The target is a HIRAN domain-containing protein from Gammaproteobacteria.

Target sequence: MGSPTDNYWWTHRMSLFECYSHSLHRPGARTMKQSQMLAALFRFPARHLARKIHSRTTTIPSRKKVILQESPLAGFQYHRGPAIWPFLQVGETLHLKRETSNPHDRFAIAVWFKNEHLGYIPKRENRTLARLLDQGERLEATIIRLLDDDNPWRRIRFQVTWVGERTSEWVS

Starting minibinder sequence: MKVIRYLLKEFPDQKERIEKLIKNIILDFKESGEEKQKKEFYVEKDGKLYKITVKLTKDGVVFITIAKISE

Folding the sequences together gives this model.
Amino acid sequence: MGSPTDNYWWTHRMSLFECYSHSLHRPGARTMKQSQMLAALFRFPARHLARKIHSRTTTIPSRKKVILQESPLAGFQYHRGPAIWPFLQVGETLHLKRETSNPHDRFAIAVWFKNEHLGYIPKRENRTLARLLDQGERLEATIIRLLDDDNPWRRIRFQVTWVGERTSEWVS
Amino acid sequence: MKVIRYLLKEFPDQKERIEKLIKNIILDFKESGEEKQKKEFYVEKDGKLYKITVKLTKDGVVFITIAKISE
């Protein structure tokens, strides 16, 4: 069904509030709604976790999350995705593996599901992610759409989040 | 950059991460060399999701905007 579109307004107004921004839904696609996508990223419902735990040491400040981007998978047809297609599900975690020695792209980031190589972060949008990985930051990826489409670029879409690390300075 | 400092006041518990991310995005813009570029990311605050957009104009000016996405 038609989805609400992203509404961007002017620049420079610092406290502009935007009612919503949303990824497009496509007919026949296995997709998550934006709110479900956010819930999947946090592992626990925020209401269920944050407000029920009341302890000084069990209030884990752990996984501060920043949603970095949504990406299609590059190279789907050249790797293991077609072979394991029936086993992929929306909400599954993907692993990002930096390939600093890749001769074709020094910013290459391979995308894996368990021990299966699915493809890559698209070259045109991998630099910021590669820099964060090279700086020791933890990134996670989650499948948000699977589409049985002839165009391999449309087969898998995933969201990349930057999970806040518990720094060494936190060691109390 | 005054806009970044205002942003960091809005998200005090993540200011170092947001600043680092914005700096990396701006570096990518400069290295890409394209006239106009845009990158978006999302930060959660008080159970609400905010979209932060970093735009580069053809004149080399960087604009940063904040939009609330959900309630």
């Amino acid at each position: 069904m038609g989805s609400p579109t992203d509404n961007y307004w002017w620049t420079h107004r610092m406290s502009l509030f935007e009612c919503y921004s949303h990824s497009l839904h496509r007919p026949g696609a296995r997709t998550m709604k934006q709110s479900q996508m956010l819930a999947a990223l946090f592992r626990f419902p925020a209401r269920h976790l944050a407000r029920k735990i009341h302890s000084r040491t069990t209030t884990i400040p752990s996984r501060k999350k920043v949603i970095l981007q949504e990406s299609p998978l590059a190279g789907f047809q050249y790797h293991r995705g077609p072979a394991i297609w029936p086993f992929l599900q929306v909400g599954e975690t993907l692993h990002l593996k930096r390939e600093t020695s890749n001769p074709h792209d020094r910013f290459a980031i391979a995308v894996w599901f368990k021990n299966e190589h699915l493809g890559y972060i698209p070259k045109r949008e991998n630099r910021t992610l590669a820099r964060l990985l090279d700086q020791g930051e933890r990134l996670e990826a989650t499948i948000i759409r699977l589409l049985d489409d002839d165009n391999p670029w449309r087969r898998i879409r995933f969201q990349v989040t930057w999970v806040g690390e518990r720094t060494s300075e936190w060691v109390s | 950059m005054k806009v970044i400092r205002y942003l960091l006041k809005e998200f005090p518990d993540q200011k170092e991460r947001i600043e680092k991310l914005i700096k990396n995005i701006i570096l990518d813009f400069k290295e890409s060399g394209e006239e106009k570029q845009k990158k978006e990311f999302y930060v959660e605050k008080d159970g609400k999701l905010y979209k932060i957009t970093v735009k580069l104009t053809k004149d080399g000016v960087v604009f940063i905007t904040i939009a609330k996405i959900s309630e």

Every structure and binding effect described here is predicted by computation, not measured.

Q: The starting design is the first template, the best design so far. Its Lys38, in strand 1, has no stable contact with the target. What does K38H do?

A: Predicted affinity is about unchanged, and the template stays. The binder shifts, but its His38 finds no partner either.

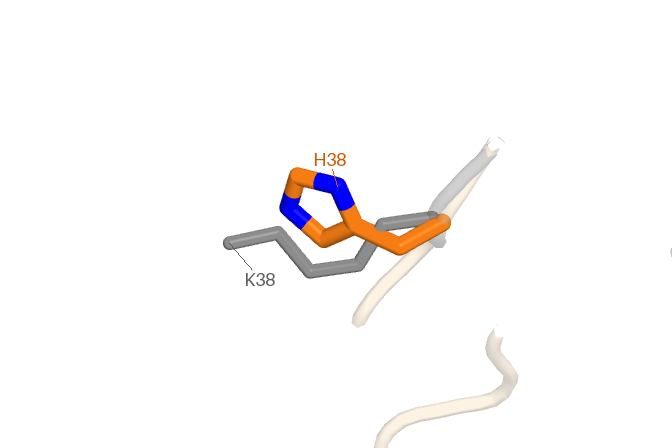
K38H, with the old side chain gray and the new one orange; target residues, blue in close-ups, are too distant to appear here. Each close-up shows one of several predicted models, with close polar atoms joined by dashes; only those that persist from model to model count as bonds in the text.

Q: Binder Leu21, in helix 2, rests against target Leu68, while binder Thr53, in strand 2, makes no lasting contact. How does L21Q+T53P fare?

A: It scores below the template and is dropped. No reliable binding arrangement emerges. Glutamine may spoil a hydrophobic contact, or proline may disrupt the strand.

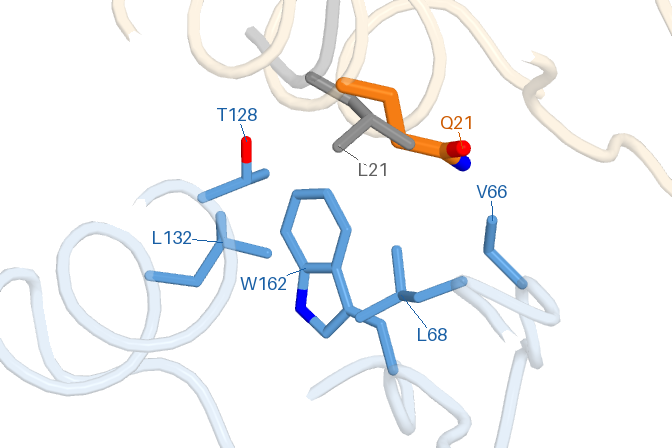
L21Q, overlaid on the template's pose, near target Val66, Leu68 and Leu132.

Q: Binder Leu27 (helix 2) lies against target Arg131, binder Phe41 (strand 1) covers target Val66 and Leu68, and binder Ile69 (a loop) grazes target Cys19 and Gln34. What follows from L27K+F41N+I69M?

A: Predicted affinity decreases sharply, so the template stays. The variant cannot be placed with confidence. Losing aromatic packing and putting lysine beside arginine are both plausible causes.

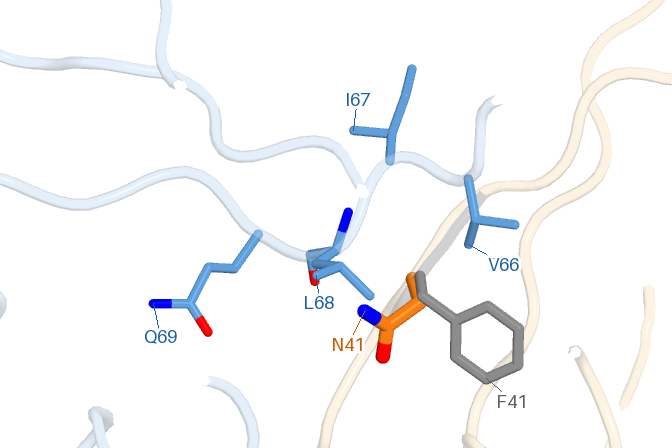
F41N, overlaid on the template's pose, beside target Val66 through Gln69.

Q: Binder Lys68, in strand 3, brushes target Leu16, Phe17 and Cys19; binder Leu7 and Lys51 lack stable contacts. What about L7M+K51R+K68N?

A: It scores about level with the template and is not kept. The binder sits differently, and none of the new side chains engages the target, suggesting that these positions contribute little.

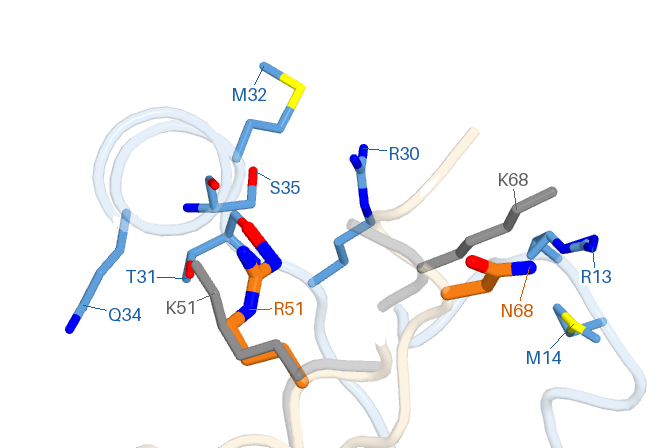
K68N and K51R, with target residues including Arg13, Met14 and Gln34.

Q: Binder Asp28, in helix 2, touches target Arg127, hydrogen-bonds to target Thr128 and forms a salt bridge with target Arg131. Binder Tyr6 and Ala67 have no regular partners. How does Y6E+D28T+A67I compare?

A: Predicted affinity holds about steady, and the template remains. Binder Thr28 still meets target Arg127 and hydrogen-bonds to target Thr128 and Arg131, so a neutral polar group may suffice here.

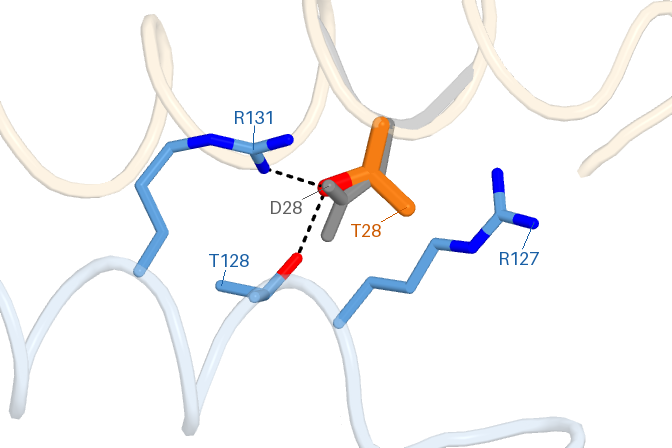
D28T beside target Arg127, Thr128 and Arg131.

Q: Binder Arg17, in helix 2, hydrogen-bonds to the backbone of target Lys64 and Trp162 and leans on that tryptophan. The binder's terminal Glu71 has no firm contact. What does R17M+E71Q do?

A: Predicted affinity increases, and this becomes the template. Binder Met17 nestles among target Lys64, Val66, Trp162 and Gly164, while binder Gln71 reaches target Gln34. Flexible, nonpolar methionine probably suits its patch better than a charged group, though this step does not separate the substitutions.

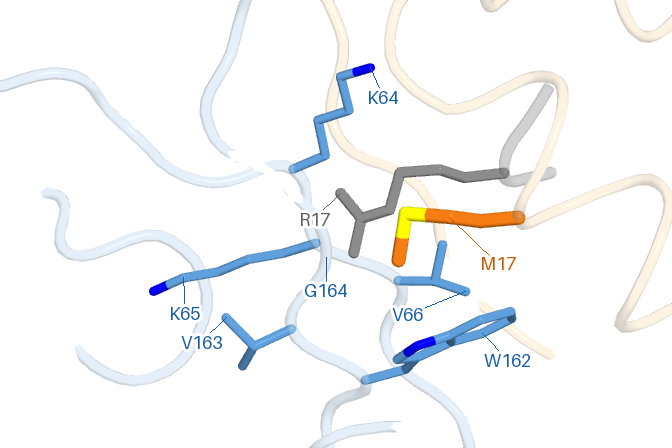
R17M among target Lys64, Val66, Trp162 and Gly164.

Q: In helix 2, binder Leu21 contacts target Leu68, and binder Glu31 forms salt bridges with target Arg127 and Arg131. How does L21Q+E31L fare?

A: It is far inferior by the score and is discarded. The prediction gives no trustworthy pose, but removing both a hydrophobic contact and the charge pairing is a likely cause.

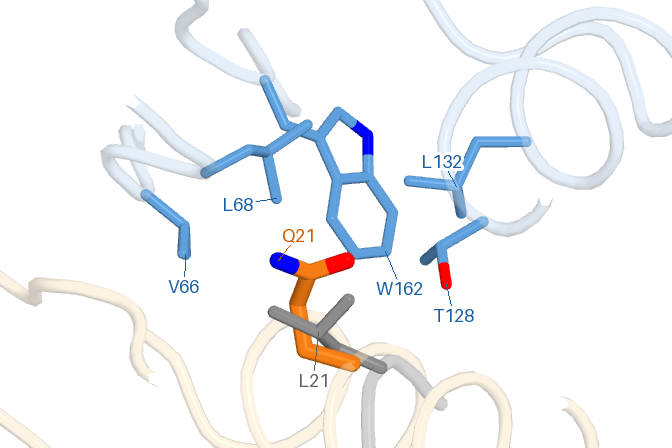
L21Q, overlaid on the template's pose, facing target Leu68, Thr128 and Trp162.

Q: What happens with E31K alone, replacing the binder glutamate that pairs with target Arg127 and Arg131?

A: Predicted affinity decreases, so the glutamate stays. The salt bridges vanish, and binder Lys31 puts a positive charge near target Arg131. Lost attraction and added repulsion probably both contribute.

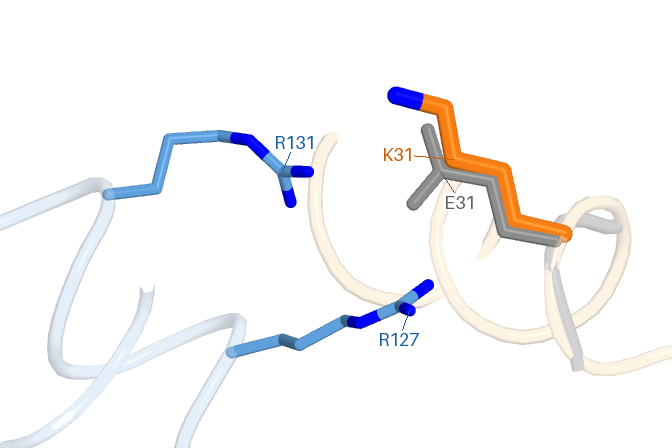
E31K next to target Arg127 and Arg131.

Q: Binder Tyr42, in strand 1, lies against target Ile67, and their backbones share a hydrogen bond. What is the effect of Y42W?

A: The variant scores above the template and replaces it. Binder Trp42 keeps both interactions and also reaches target Leu38, suggesting that the larger ring covers more hydrophobic surface. As the pose shifts, binder Asn24 gains a hydrogen bond to target Gln135.

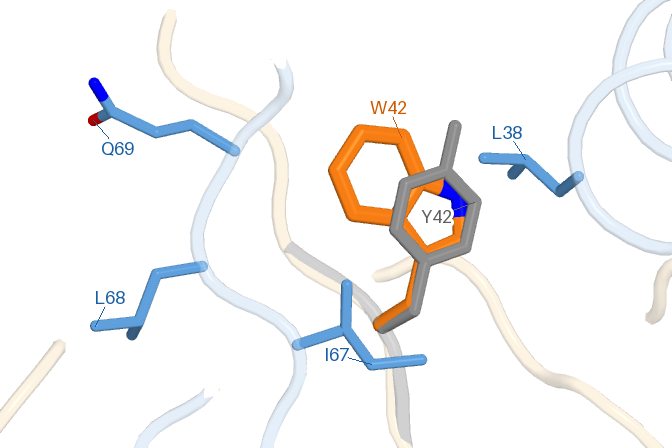
Y42W with target Leu38 and Ile67 through Gln69.

Q: Binder Leu21 sits against target Leu68; binder Leu56 and Ile64, in strands 2 and 3, make no lasting contact. How does L21M+L56F+I64L compare?

A: It is inferior by the score and is set aside. Binder Met21 touches target Leu68 and Thr128, and binder Leu64 skims target Thr11 and His12. Binder Gln14 loses its contact with target Val66, but the new contacts do not clearly explain the decline.

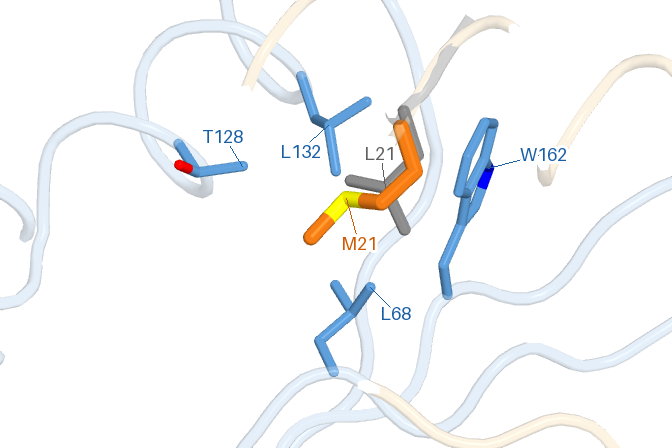
L21M amid target Leu68, Thr128, Leu132 and Trp162.

Q: Binder Ile26, in helix 2, touches target Trp9, while binder Gly60 and Ile66, in strand 3, lack stable partners. What does I26V+G60Q+I66L do?

A: Predicted affinity barely moves, and the template stands. Binder Val26 loses the contact with target Trp9, while binder Leu66 grazes target Tyr8 and Trp9. This patch seems peripheral.

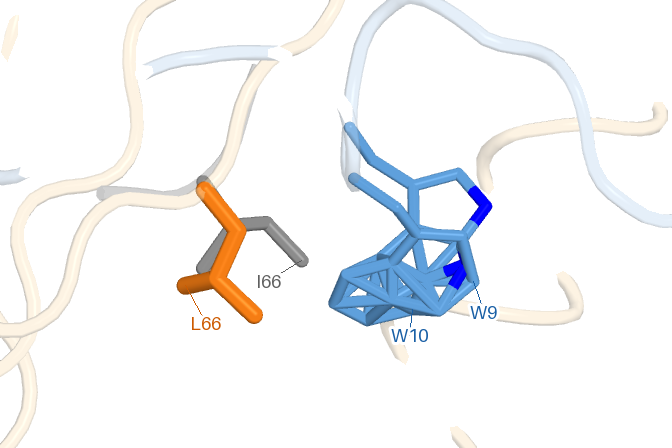
I66L near target Trp9 and Trp10.

Q: Binder Glu31 pairs with target Arg127 and Arg131, binder Phe41 rests on target Val66, and binder Glu16 has no firm contact. What comes of E16Q+E31Q+F41W?

A: It scores far below the template and is rejected. Binder Gln31 hydrogen-bonds to target Arg131, binder Trp41 covers target Val66 and Leu68, and binder Gln16 brushes target Glu165. The missing salt bridges are a likely cause, consistent with E31K, although the bulkier ring may also fit poorly.

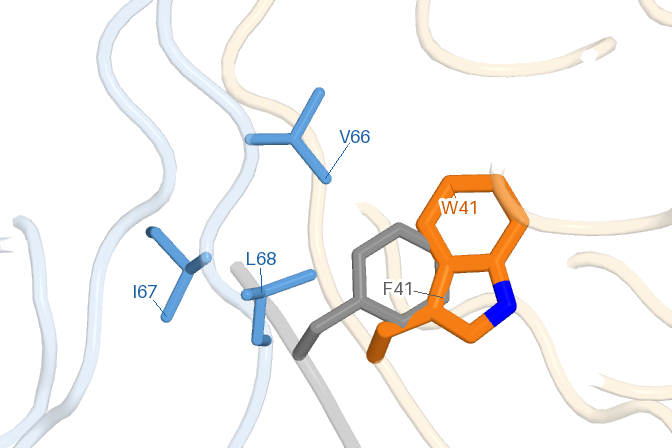
F41W beside target Val66, Ile67 and Leu68.

Q: Binder Asp13, in a loop, makes a backbone hydrogen bond to target Lys64. Binder Glu44 and Phe63, in strands 1 and 3, have no stable contacts in this template. How does D13E+E44R+F63E fare?

A: It is superior by the score and becomes the template. Binder Glu13 only grazes target Lys64 and Thr167, and the other new residues find no steady partner. Binder Ala67 now meets target Trp9, but the contacts leave the gain largely unexplained.

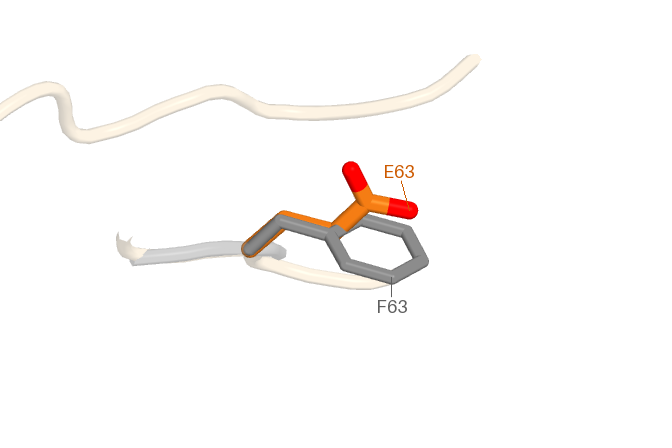
F63E, with no target residue near enough to be drawn.

Q: Binder Asn24, in helix 2, lies against target Arg131 and hydrogen-bonds to target Gln135. Binder Leu49, in strand 2, skims target Phe42 and Ile67. What about N24Q+L49W?

A: Predicted affinity decreases, and neither substitution is kept. Binder Gln24 retains both interactions and binder Trp49 settles on target Ile67, but contacts elsewhere with target Val66, Gln135 and Trp9 are lost. The larger side chains may nudge the binder out of position.

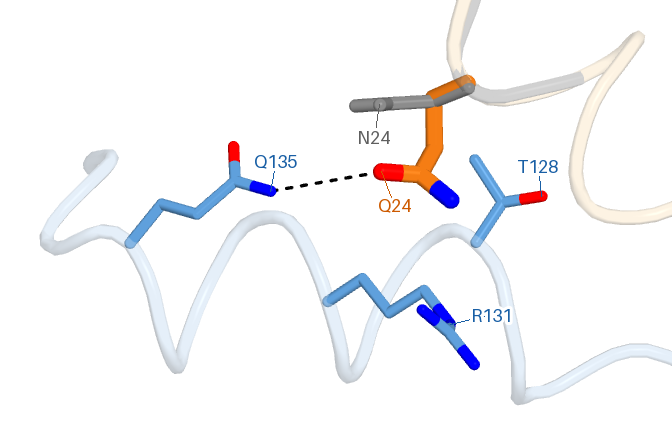
N24Q with target Thr128, Arg131 and Gln135.

Q: Along helix 2, binder Asn24 contacts target Arg131 and Gln135, and binder Ile26 currently has no steady partner. Binder Asp28 meets target Arg127 and Thr128 and pairs with target Arg131. What does N24L+I26F+D28N do?

A: Predicted affinity increases, and all three substitutions enter the template. Binder Leu24 gives up a hydrogen bond to fit against target Thr128, Arg131 and Leu132. Binder Asn28 touches target Arg127 and hydrogen-bonds to target Thr128 and Arg131, while binder Phe26 makes no lasting contact. Broader nonpolar packing by the leucine is a plausible reason, though it is not tested alone.

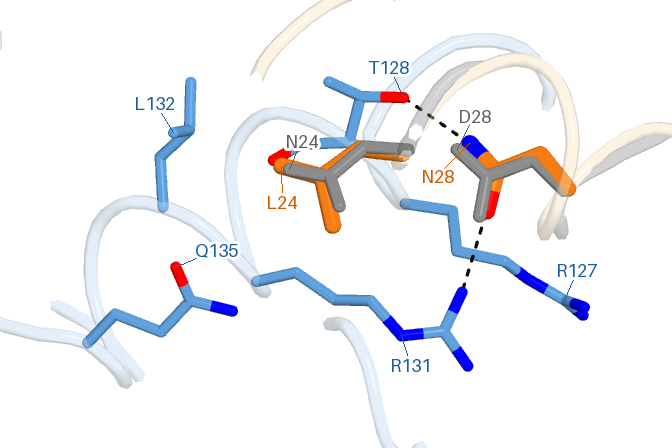
D28N and N24L against target Arg127, Thr128, Arg131, Leu132 and Gln135.

Q: Binder Ser70, in the terminal loop, has no stable contact. How does S70N compare?

A: It roughly ties with the template, which is retained. Binder Asn70 just reaches target Asp6, probably too lightly to matter.

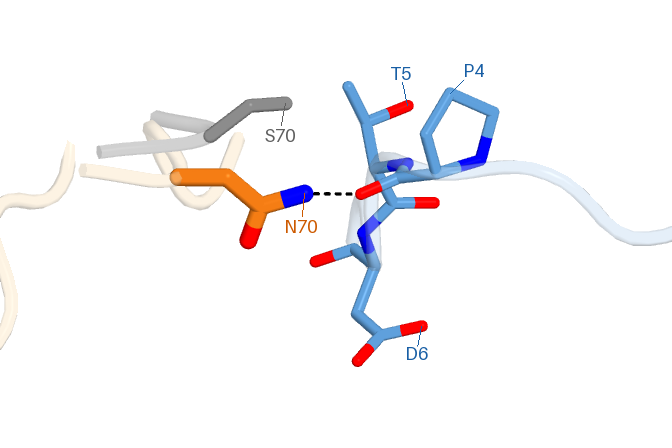
S70N near target Pro4, Thr5 and Asp6.

Q: Binder Gln14, in a loop, rests on target Val66; binder Glu35 (a loop) and Leu56 (strand 2) lack firm contacts. What follows from Q14E+E35L+L56Q?

A: Predicted affinity decreases greatly, and the template stays. None of the new residues holds the target, and binder Met17 loses contact with target Lys65. A charge may be unwelcome beside the valine, or replacing binder Leu56 may disturb the fold.

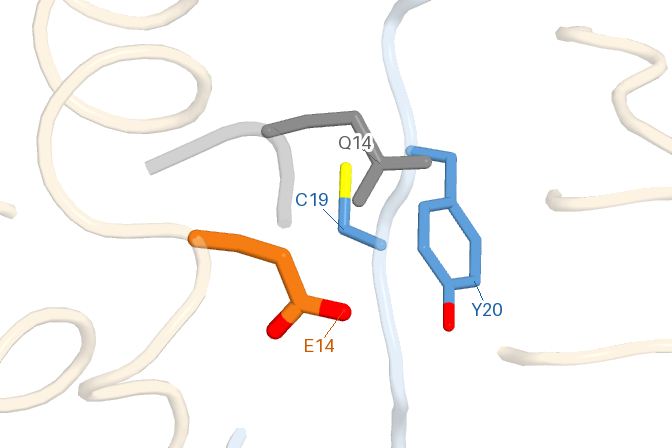
Q14E with target Cys19 and Tyr20.

The best design carries D13E+R17M+N24L+I26F+D28N+Y42W+E44R+F63E+E71Q. It scores far above the start, and its interface is confidently predicted.

Final sequence: MKVIRYLLKEFPEQKEMIEKLIKLIFLNFKESGEEKQKKEFWVRKDGKLYKITVKLTKDGVVEITIAKISQ

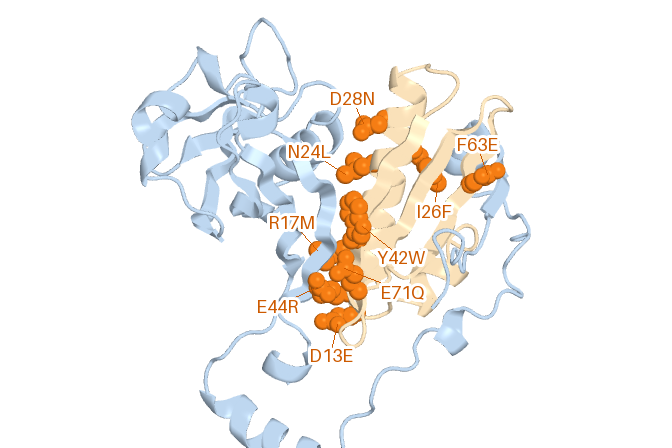
The final complex, with the target pale blue, the binder pale orange and side chains that differ from the start as orange spheres.

The predictions favor a binder whose helix 2 offers nonpolar side chains: Met17 against target Val66 and Trp162, Leu21 against target Leu68, and Leu24 and Leu27 along target Arg131. Polar contacts flank them. Binder Lys20 pairs with target Glu137, position 28 supplies hydrogen bonds without needing a charge, and binder Glu31 offers a negative charge to target Arg127 and Arg131.

On strand 1, the predictions favor binder Phe41 over target Val66, and a large aromatic, Trp42, with its backbone bonded to target Ile67. In the final model, binder Gln14 also touches target Val66, and binder Glu63 forms a salt bridge with target Arg13.

The clearest thing to avoid is a positive charge at binder position 31. Neutralizing that position, or replacing binder Gln14, Leu21, Phe41 or Leu56, also accompanies lower predicted affinity, though only in combined substitutions.